An exposed tryptophan on a helix marked the binding site on this acylphosphatase from Chloroflexota, with a loop phenylalanine and a pair of arginines nearby. The binder was a nanobody, numbered here sequentially along its chain. All structures and binding effects below were computed, and none was measured by experiment.

Target: MTPNSELAAVRAVVQGRVQGVFFRASVCWRARELALSGYVRNLPGGEAVEVRAEGERNRLEQLVNYLHKGPPAARVKRVETDWSGHTGEYTGFNIRY

Starting nanobody: QVQLVESGGGSVQAGGSLRLSCAASGRTSSLVAMAWFRQAPGKERENVAVIALSFDATYYAESVKGRFTISRDNAKNTVYLQMNSLKPEDTAVYYCAAITSEDVDFQTASGVSYWGQGTQVTVSS

Here is the predicted structure of the unmutated complex.
């Protein structure tokens, strides 16, 4: 057991040109590479995506770092994060609609 | 419609290399990604590699990282899979896949739009 591998949860709201640019698919791929569970979905209004992820804290941080960039066609303006305790409620990492 | 034709499969000894090609034709302007999947006897089809066509971003299954490379040639509408350091467990039918919507799950193949007929790769000890 490593000291800083504690399980955590994060909710991120990514704002900008982030819908219609392969953002959700790229997040799913990155999260699964990082062995994270949760989901990603488009938010109403056309300019935001919600990510909820659980897993090792350091891997969640890597995912959040990715969210600030996104795929090349994305234009990320802002990433808001809310950290919390791991719930274990997710199986795998999926796109929600 | 989009048609996908794989080629380049065959038999090779462990440690060897093969290069697969997938030629896409038809309404290819609608494609947003292409991928390789494989299916070994008695197993479910699994993703091997993905290339996002608008971004040239590439993704690989952990089991092939460092050994396989996906690439493309825009002039020919062709995607390649360079397979190095092949192992017997790489033996499978390899399928080219094409995707028209960002609402796809590459690991489960949910939302894949078109499949090729497959090409056999056999790696012997």
């Amino acid at each position: 057991m490593t000291p800083n591998s504690e399980l955590a949860a994060v909710r991120a709201v990514v704002q900008g040109r982030v819908q219609g640019v392969f953002f959700r698919a790229s997040v799913c791929w990155r999260a699964r590479e990082l062995a994270l569970s949760g989901y990603v979905r488009n938010l109403p209004g056309g300019e935001a995506v919600e990510v909820r992820a659980e897993g090792e804290r350091n891997r969640l941080e890597q995912l959040v770092n990715y969210l600030h960039k996104g795929p090349p066609a994305a234009r990320v303006k802002r990433v808001e994060t809310d950290w919390s305790g791991h719930t274990g409620e997710y199986t795998g990492f999926n796109i929600r609609y | 419609q989009v048609q996908l034709v794989e080629s380049g499969g065959g038999s090779v000894q462990a440690g060897g290399s093969l290069r697969l090609s997938c030629a896409a034709s038809g309404r290819t302007s609608s494609l947003v990604a292409m991928a390789w999947f494989r299916q070994a006897p008695g197993k479910e089809r699994e993703n091997v590699a993905v290339i996002a066509l608008s971004f040239d971003a590439t993704y690989y299954a952990e089991s092939v990282k460092g050994r396989f490379t996906i690439s493309r040639d825009n002039a020919k509408n062709t995607v390649y899979l360079q397979m190095n350091s092949l192992k017997p467990e790489d033996t499978a039918v390899y399928y080219c896949a094409a995707i028209t919507s960002e609402d796809v799950d590459f690991q489960t193949a949910s939302g894949v739009s078109y499949w090729g007929q497959g090409t056999q790769v056999t790696v012997s000890s």

Each mutant was built from, and compared with, the reference, meaning the best design up to that point. Edited positions always belong to the nanobody.

## Mutant 1: V32A, F55L, F106V

V32 in CDR1 grazed target F22, F55 in CDR2 lay against target A73, and F106 in CDR3 packed on target F22, A25 and W29. The mutant was expected to be a stronger binder and became the reference. A32 packed on F22, L55 kept A73, and V106 held F22 and A25 but not W29. The individual contributions were unresolved.

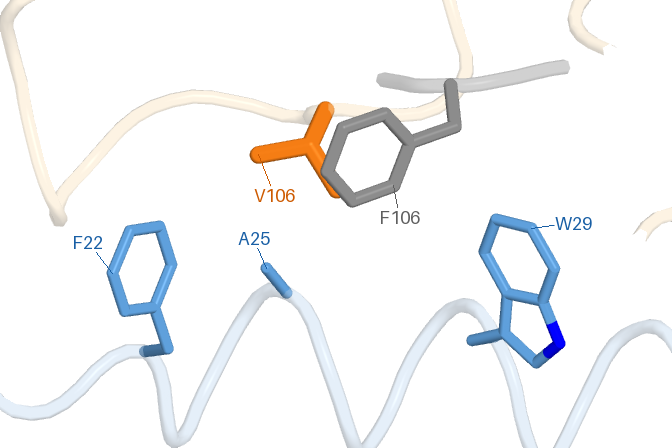
F106V beside target F22, A25 and W29, with the old side chain gray, the new one orange and target residues blue. Dashes in these pictures mark polar contacts in a single prediction; the text follows the consensus of the predictions, so the two can differ.

## Mutant 2: V106F

This edit reverted V106, which touched target F22 and A25. It was computed to be favorable and was carried forward. Phenylalanine reached target W29 again, probably because its ring spans a hydrophobic surface too wide for valine. The earlier gain therefore seemed to come from V32A, F55L or both.

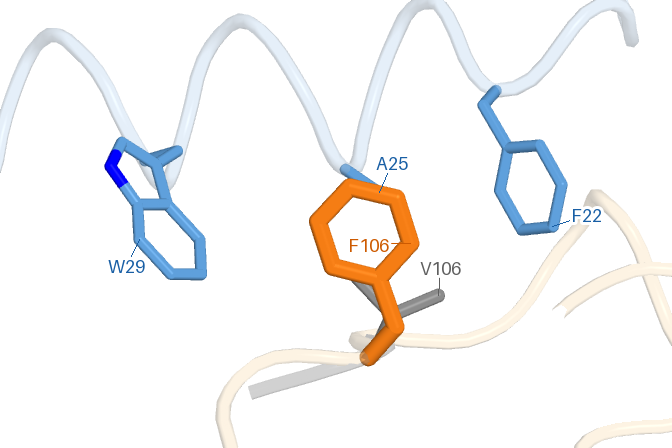
V106F with target F22, A25 and W29.

## Mutant 3: A52L

A52 in CDR2 rested on target F22. Leucine here was expected to enhance affinity greatly, making this the new reference. L52 still packed on F22, presumably filling space that a methyl group had left empty. Nanobody I99 also met F22, Y59 packed on target S26, and the Y60 backbone hydrogen-bonded to target W29.

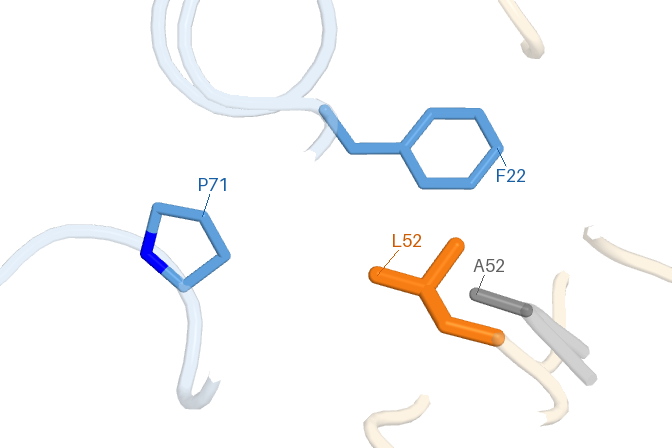
A52L with target F22 and P71.

## Mutant 4: A57L, D103E

A57 in CDR2 touched target P72, while D103 in CDR3 formed a salt bridge with target R24 and a backbone hydrogen bond to Y97. The pair was predicted to be severely damaging. No reliable binding mode emerged, so crowding at P72 and a poor fit of the longer acid both remained conjectures.

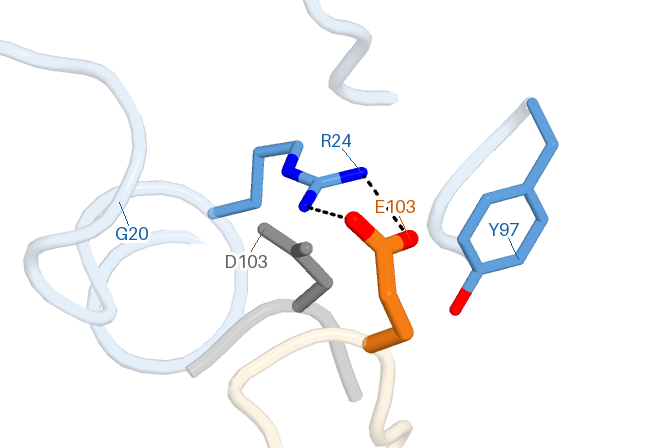
D103E with target G20, R24 and Y97.

## Mutant 5: A32V, Y59A, D103F

A32 contacted target F22, and D103 paired with target R24. Y59 in CDR2 packed on target S26 and W29 and hydrogen-bonded to S26. A far weaker binder was expected, and the complex could not be modelled with confidence. Losing both an aromatic ring and a charge pair was a plausible cause.

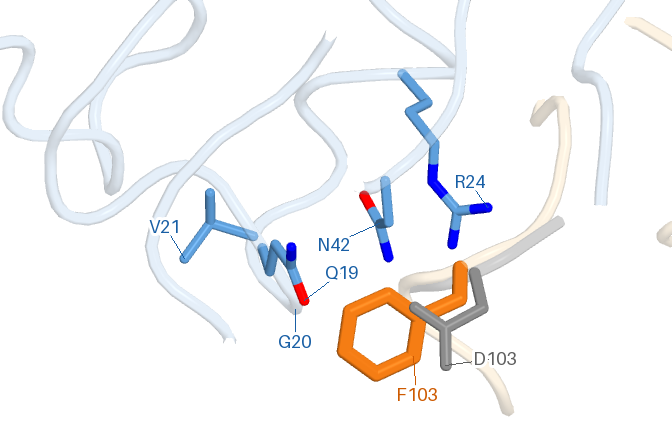
D103F laid onto the earlier design's pose, with target Q19, G20, V21, R24 and N42.

## Mutant 6: A32K, S54A

A32 sat against target F22, whereas S54 in CDR2 had no lasting target contact. The edits were predicted to be tolerated, with essentially no change, and were not adopted. K32 packed on F22, perhaps through its aliphatic stem, and A54 made no steady contact. Nanobody N47 and V50 gained packing on target W29, possibly offsetting lost hydrogen bonds from Y59 and Y60.

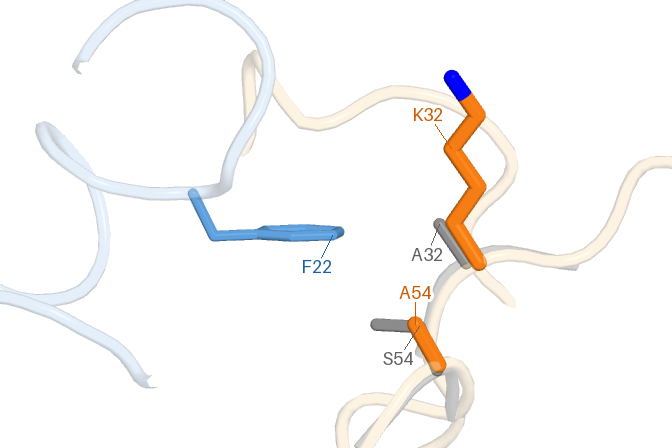
A32K and S54A with target F22.

## Mutant 7: E102P, D103E

E102 in CDR3 lay along target G20, V21 and F22, and its neighbor D103 engaged target R24 and Y97. Together the edits were computed to be highly unfavorable. P102 lost V21, and E103 kept the salt bridge but not the backbone bond to Y97. Proline's rigidity or the longer acid may have distorted CDR3; preserving the charge pair was not enough.

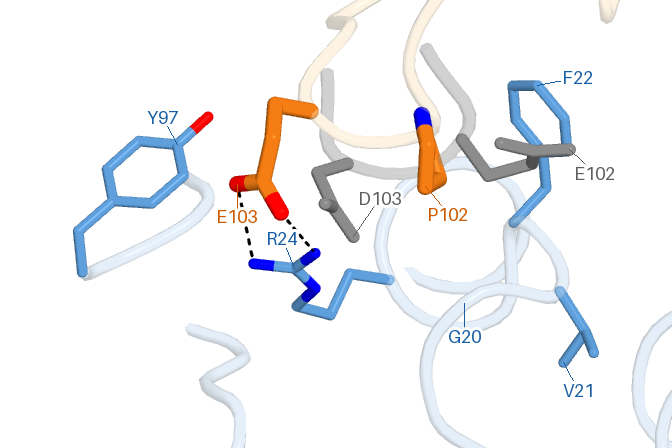
E102P and D103E with target G20, V21, F22, R24 and Y97.

## Mutant 8: Q107A

Q107 in CDR3 packed on target W29 and hydrogen-bonded to target R32. Shortening it was expected to reduce affinity sharply. A107 lost W29 and only brushed R32, and nanobody L55 left target P72. Glutamine probably suited this spot because it could lie against the indole while offering its amide to the arginine.

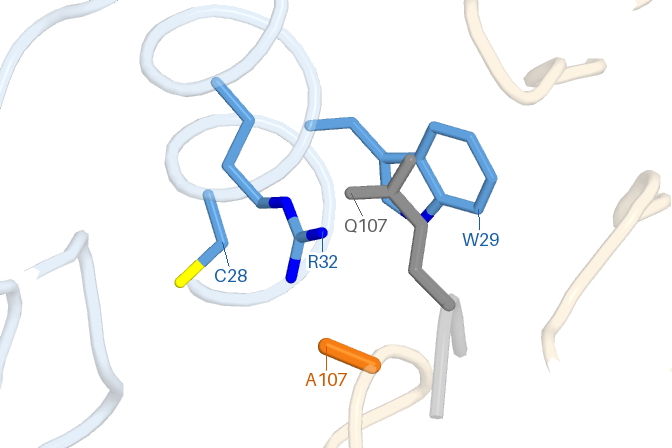
Q107A with target C28, W29 and R32.

## Mutant 9: E102Q, F106L

E102 covered target G20, V21 and F22, and F106 bridged target F22, A25 and W29. Although chemically conservative, the combination was predicted to be very damaging and gave no dependable pose. Loss of the ring at 106 was a reasonable suspect given mutant 2, but E102Q could not be excluded.

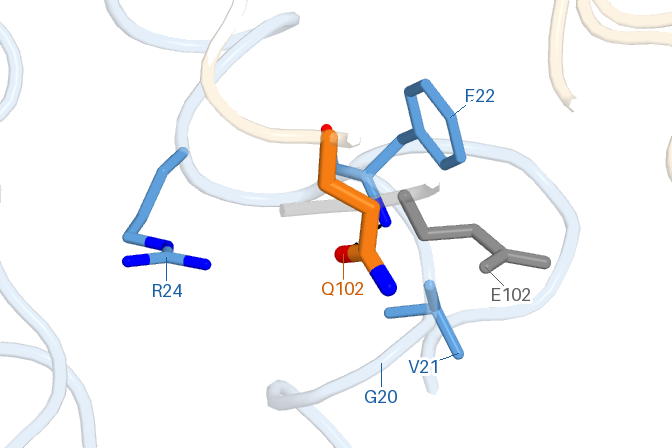
E102Q with target G20, V21, F22 and R24.

## Mutant 10: L55F, F106P

L55 packed on target P72 and A73, and F106 on target F22, A25 and W29. This mutant was expected to be a much weaker binder. F55 retained both partners, while P106 lost A25, and nanobody Y59 parted from target S26. New CDR3 hydrogen bonds to target G20, F22 and R24 did not compensate. Proline may have reshaped the loop, though L55F could also have contributed.

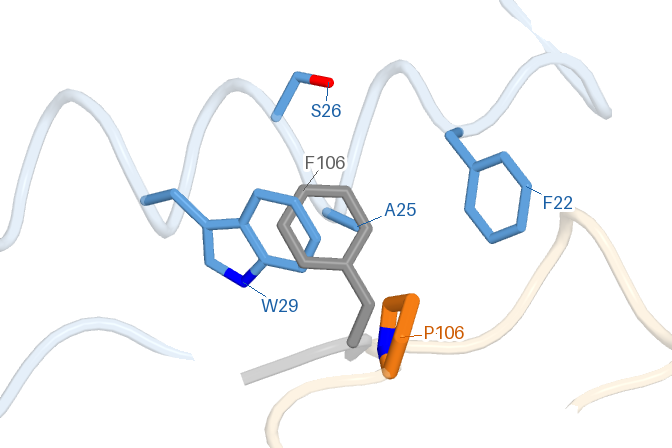
F106P with target F22, A25, S26 and W29.

## Mutant 11: L52F, S101Y, E102G

All three original residues bordered target F22: L52 and E102 packed on it, and S101 in CDR3 scarcely reached it. The result was computed to be strongly unfavorable, and the binding geometry was uncertain. Added rings might have overfilled the space around F22, or glycine might have loosened CDR3.

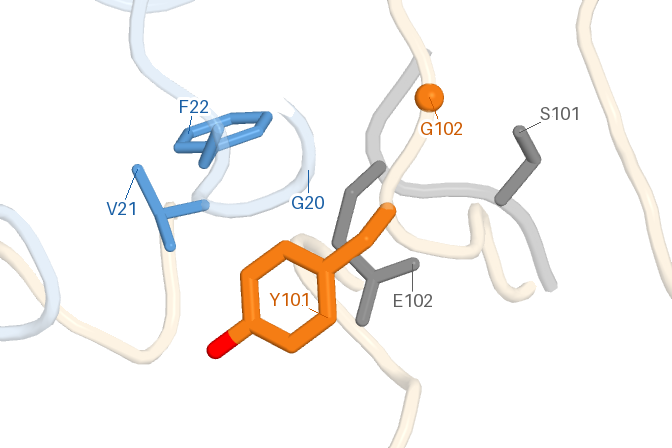
E102G and S101Y with target G20, V21 and F22.

## Mutant 12: E102A

The only edit was to E102, which ran along target G20, V21 and F22. It was expected to reduce affinity. A102 kept G20 and F22 but lost V21. Nanobody I99 also left F22, and the Y59 and Y60 hydrogen bonds disappeared, suggesting a shift in the wider interface.

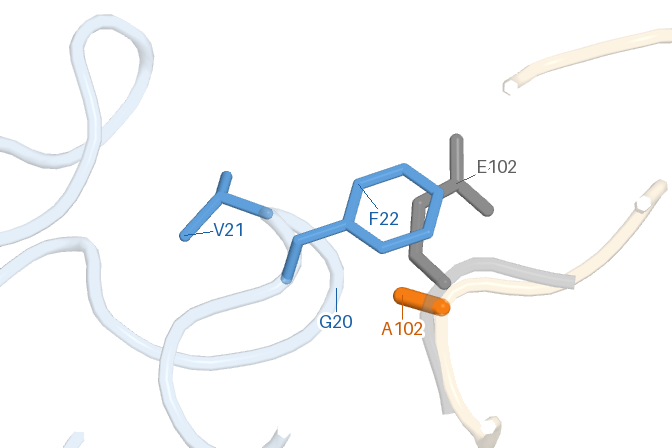
E102A with target G20, V21 and F22.

## Mutant 13: Y59R, Q107N

Both original residues packed on target W29, with Y59 also bonding to target S26 and Q107 to R32. The edits were predicted to be highly damaging, leaving no trustworthy model of the complex. Arginine brought positive charge toward an arginine-bearing helix, and asparagine may have been too short to replace glutamine.

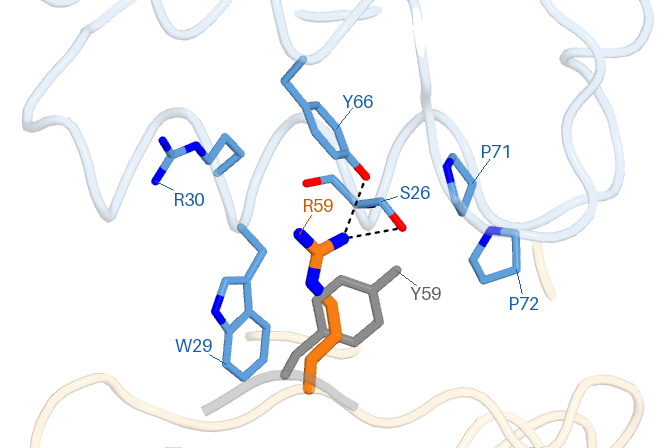
Y59R with target S26, W29, R30, Y66, P71 and P72.

## Mutant 14: A32E, S101L

A32 packed on target F22, which S101 touched only marginally. A large loss of affinity was predicted, with no well-defined pose. A carboxylate beside the ring or extra bulk at 101 could have been responsible. Size alone at 32 seemed an unlikely cause, since lysine had been accommodated.

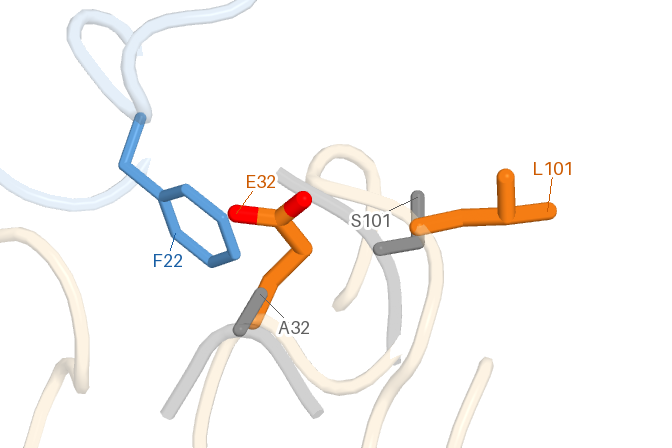
A32E and S101L with target F22.

## Mutant 15: S54A, E102A

S54 had no steady partner, and E102 contacted target G20, V21 and F22. This pairing was predicted to be advantageous and became the reference. A102 kept all of those contacts, while A54 made no consistent ones. Because E102A alone had been unfavorable, S54A apparently changed its effect, perhaps through CDR2 conformation. The contacts did not reveal how.

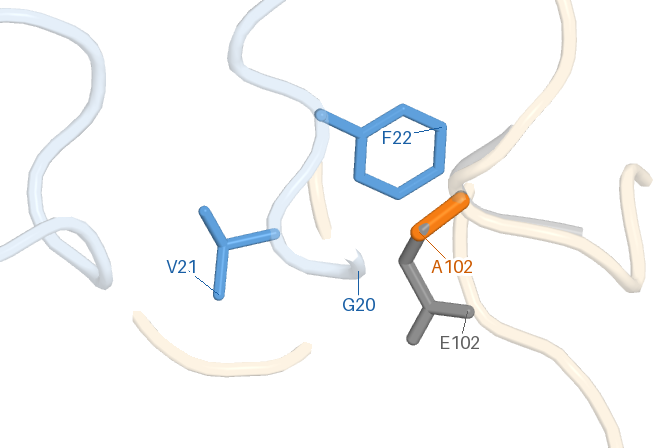
E102A with target G20, V21 and F22.

## Mutant 16: L55I, Y59R, I99E

L55 lay on target P72 and A73, Y59 on target S26 and W29, and I99 in CDR3 on target F22. The mutant was computed to be very unfavorable and could not be placed reliably. Charges replacing nonpolar packing at 59 and 99 offered a likely explanation, although no edit was isolated.

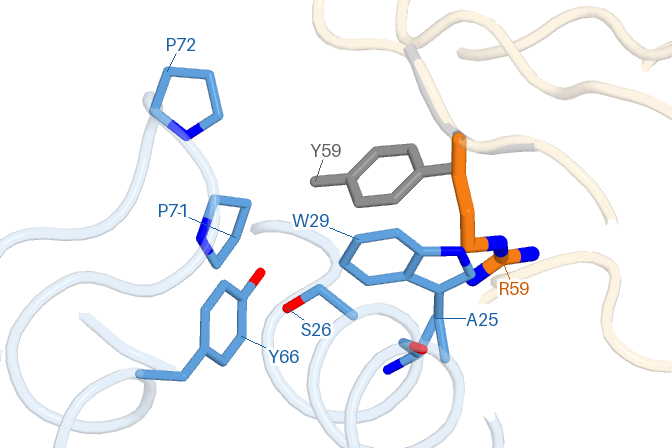
Y59R laid onto the earlier design's pose, with target A25, S26, W29, Y66, P71 and P72.

## The final design and the target's preferences

Mutant 15 was the best design, carrying V32A, A52L, S54A, F55L and E102A. Its interface was modelled with confidence, and it was expected to be a far stronger binder than the starting nanobody.

Final nanobody: QVQLVESGGGSVQAGGSLRLSCAASGRTSSLAAMAWFRQAPGKERENVAVILLALDATYYAESVKGRFTISRDNAKNTVYLQMNSLKPEDTAVYYCAAITSADVDFQTASGVSYWGQGTQVTVSS

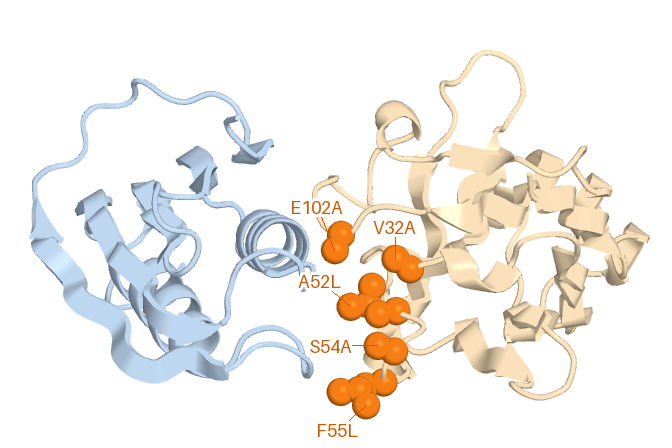
The final complex, with the target pale blue, the nanobody pale orange and side chains differing from the start as orange spheres.

The predictions favored a hydrophobic enclosure for target F22, formed by nanobody A32, A33, L52, I99, A102 and F106. Single edits supported leucine over alanine at 52, phenylalanine over valine at 106, and glutamine over alanine at 107, where the side chain met both target W29 and R32. Alanine at 102 was favored only alongside A54.

The best design also kept an aromatic Y59 against target S26 and W29, and nonpolar L55 and A57 at the target's P72–A73 loop. Salt bridges joined nanobody D103, D105 and K65 to target R24, R32 and E33, respectively, although none was tested alone.

The predictions argued against shrinking 106 or 107. With less certainty, because these edits came only in combinations, they also disfavored replacing Y59 or D103, proline at 102 or 106, bulky residues at 101, and acids at 32 or 99 beside target F22.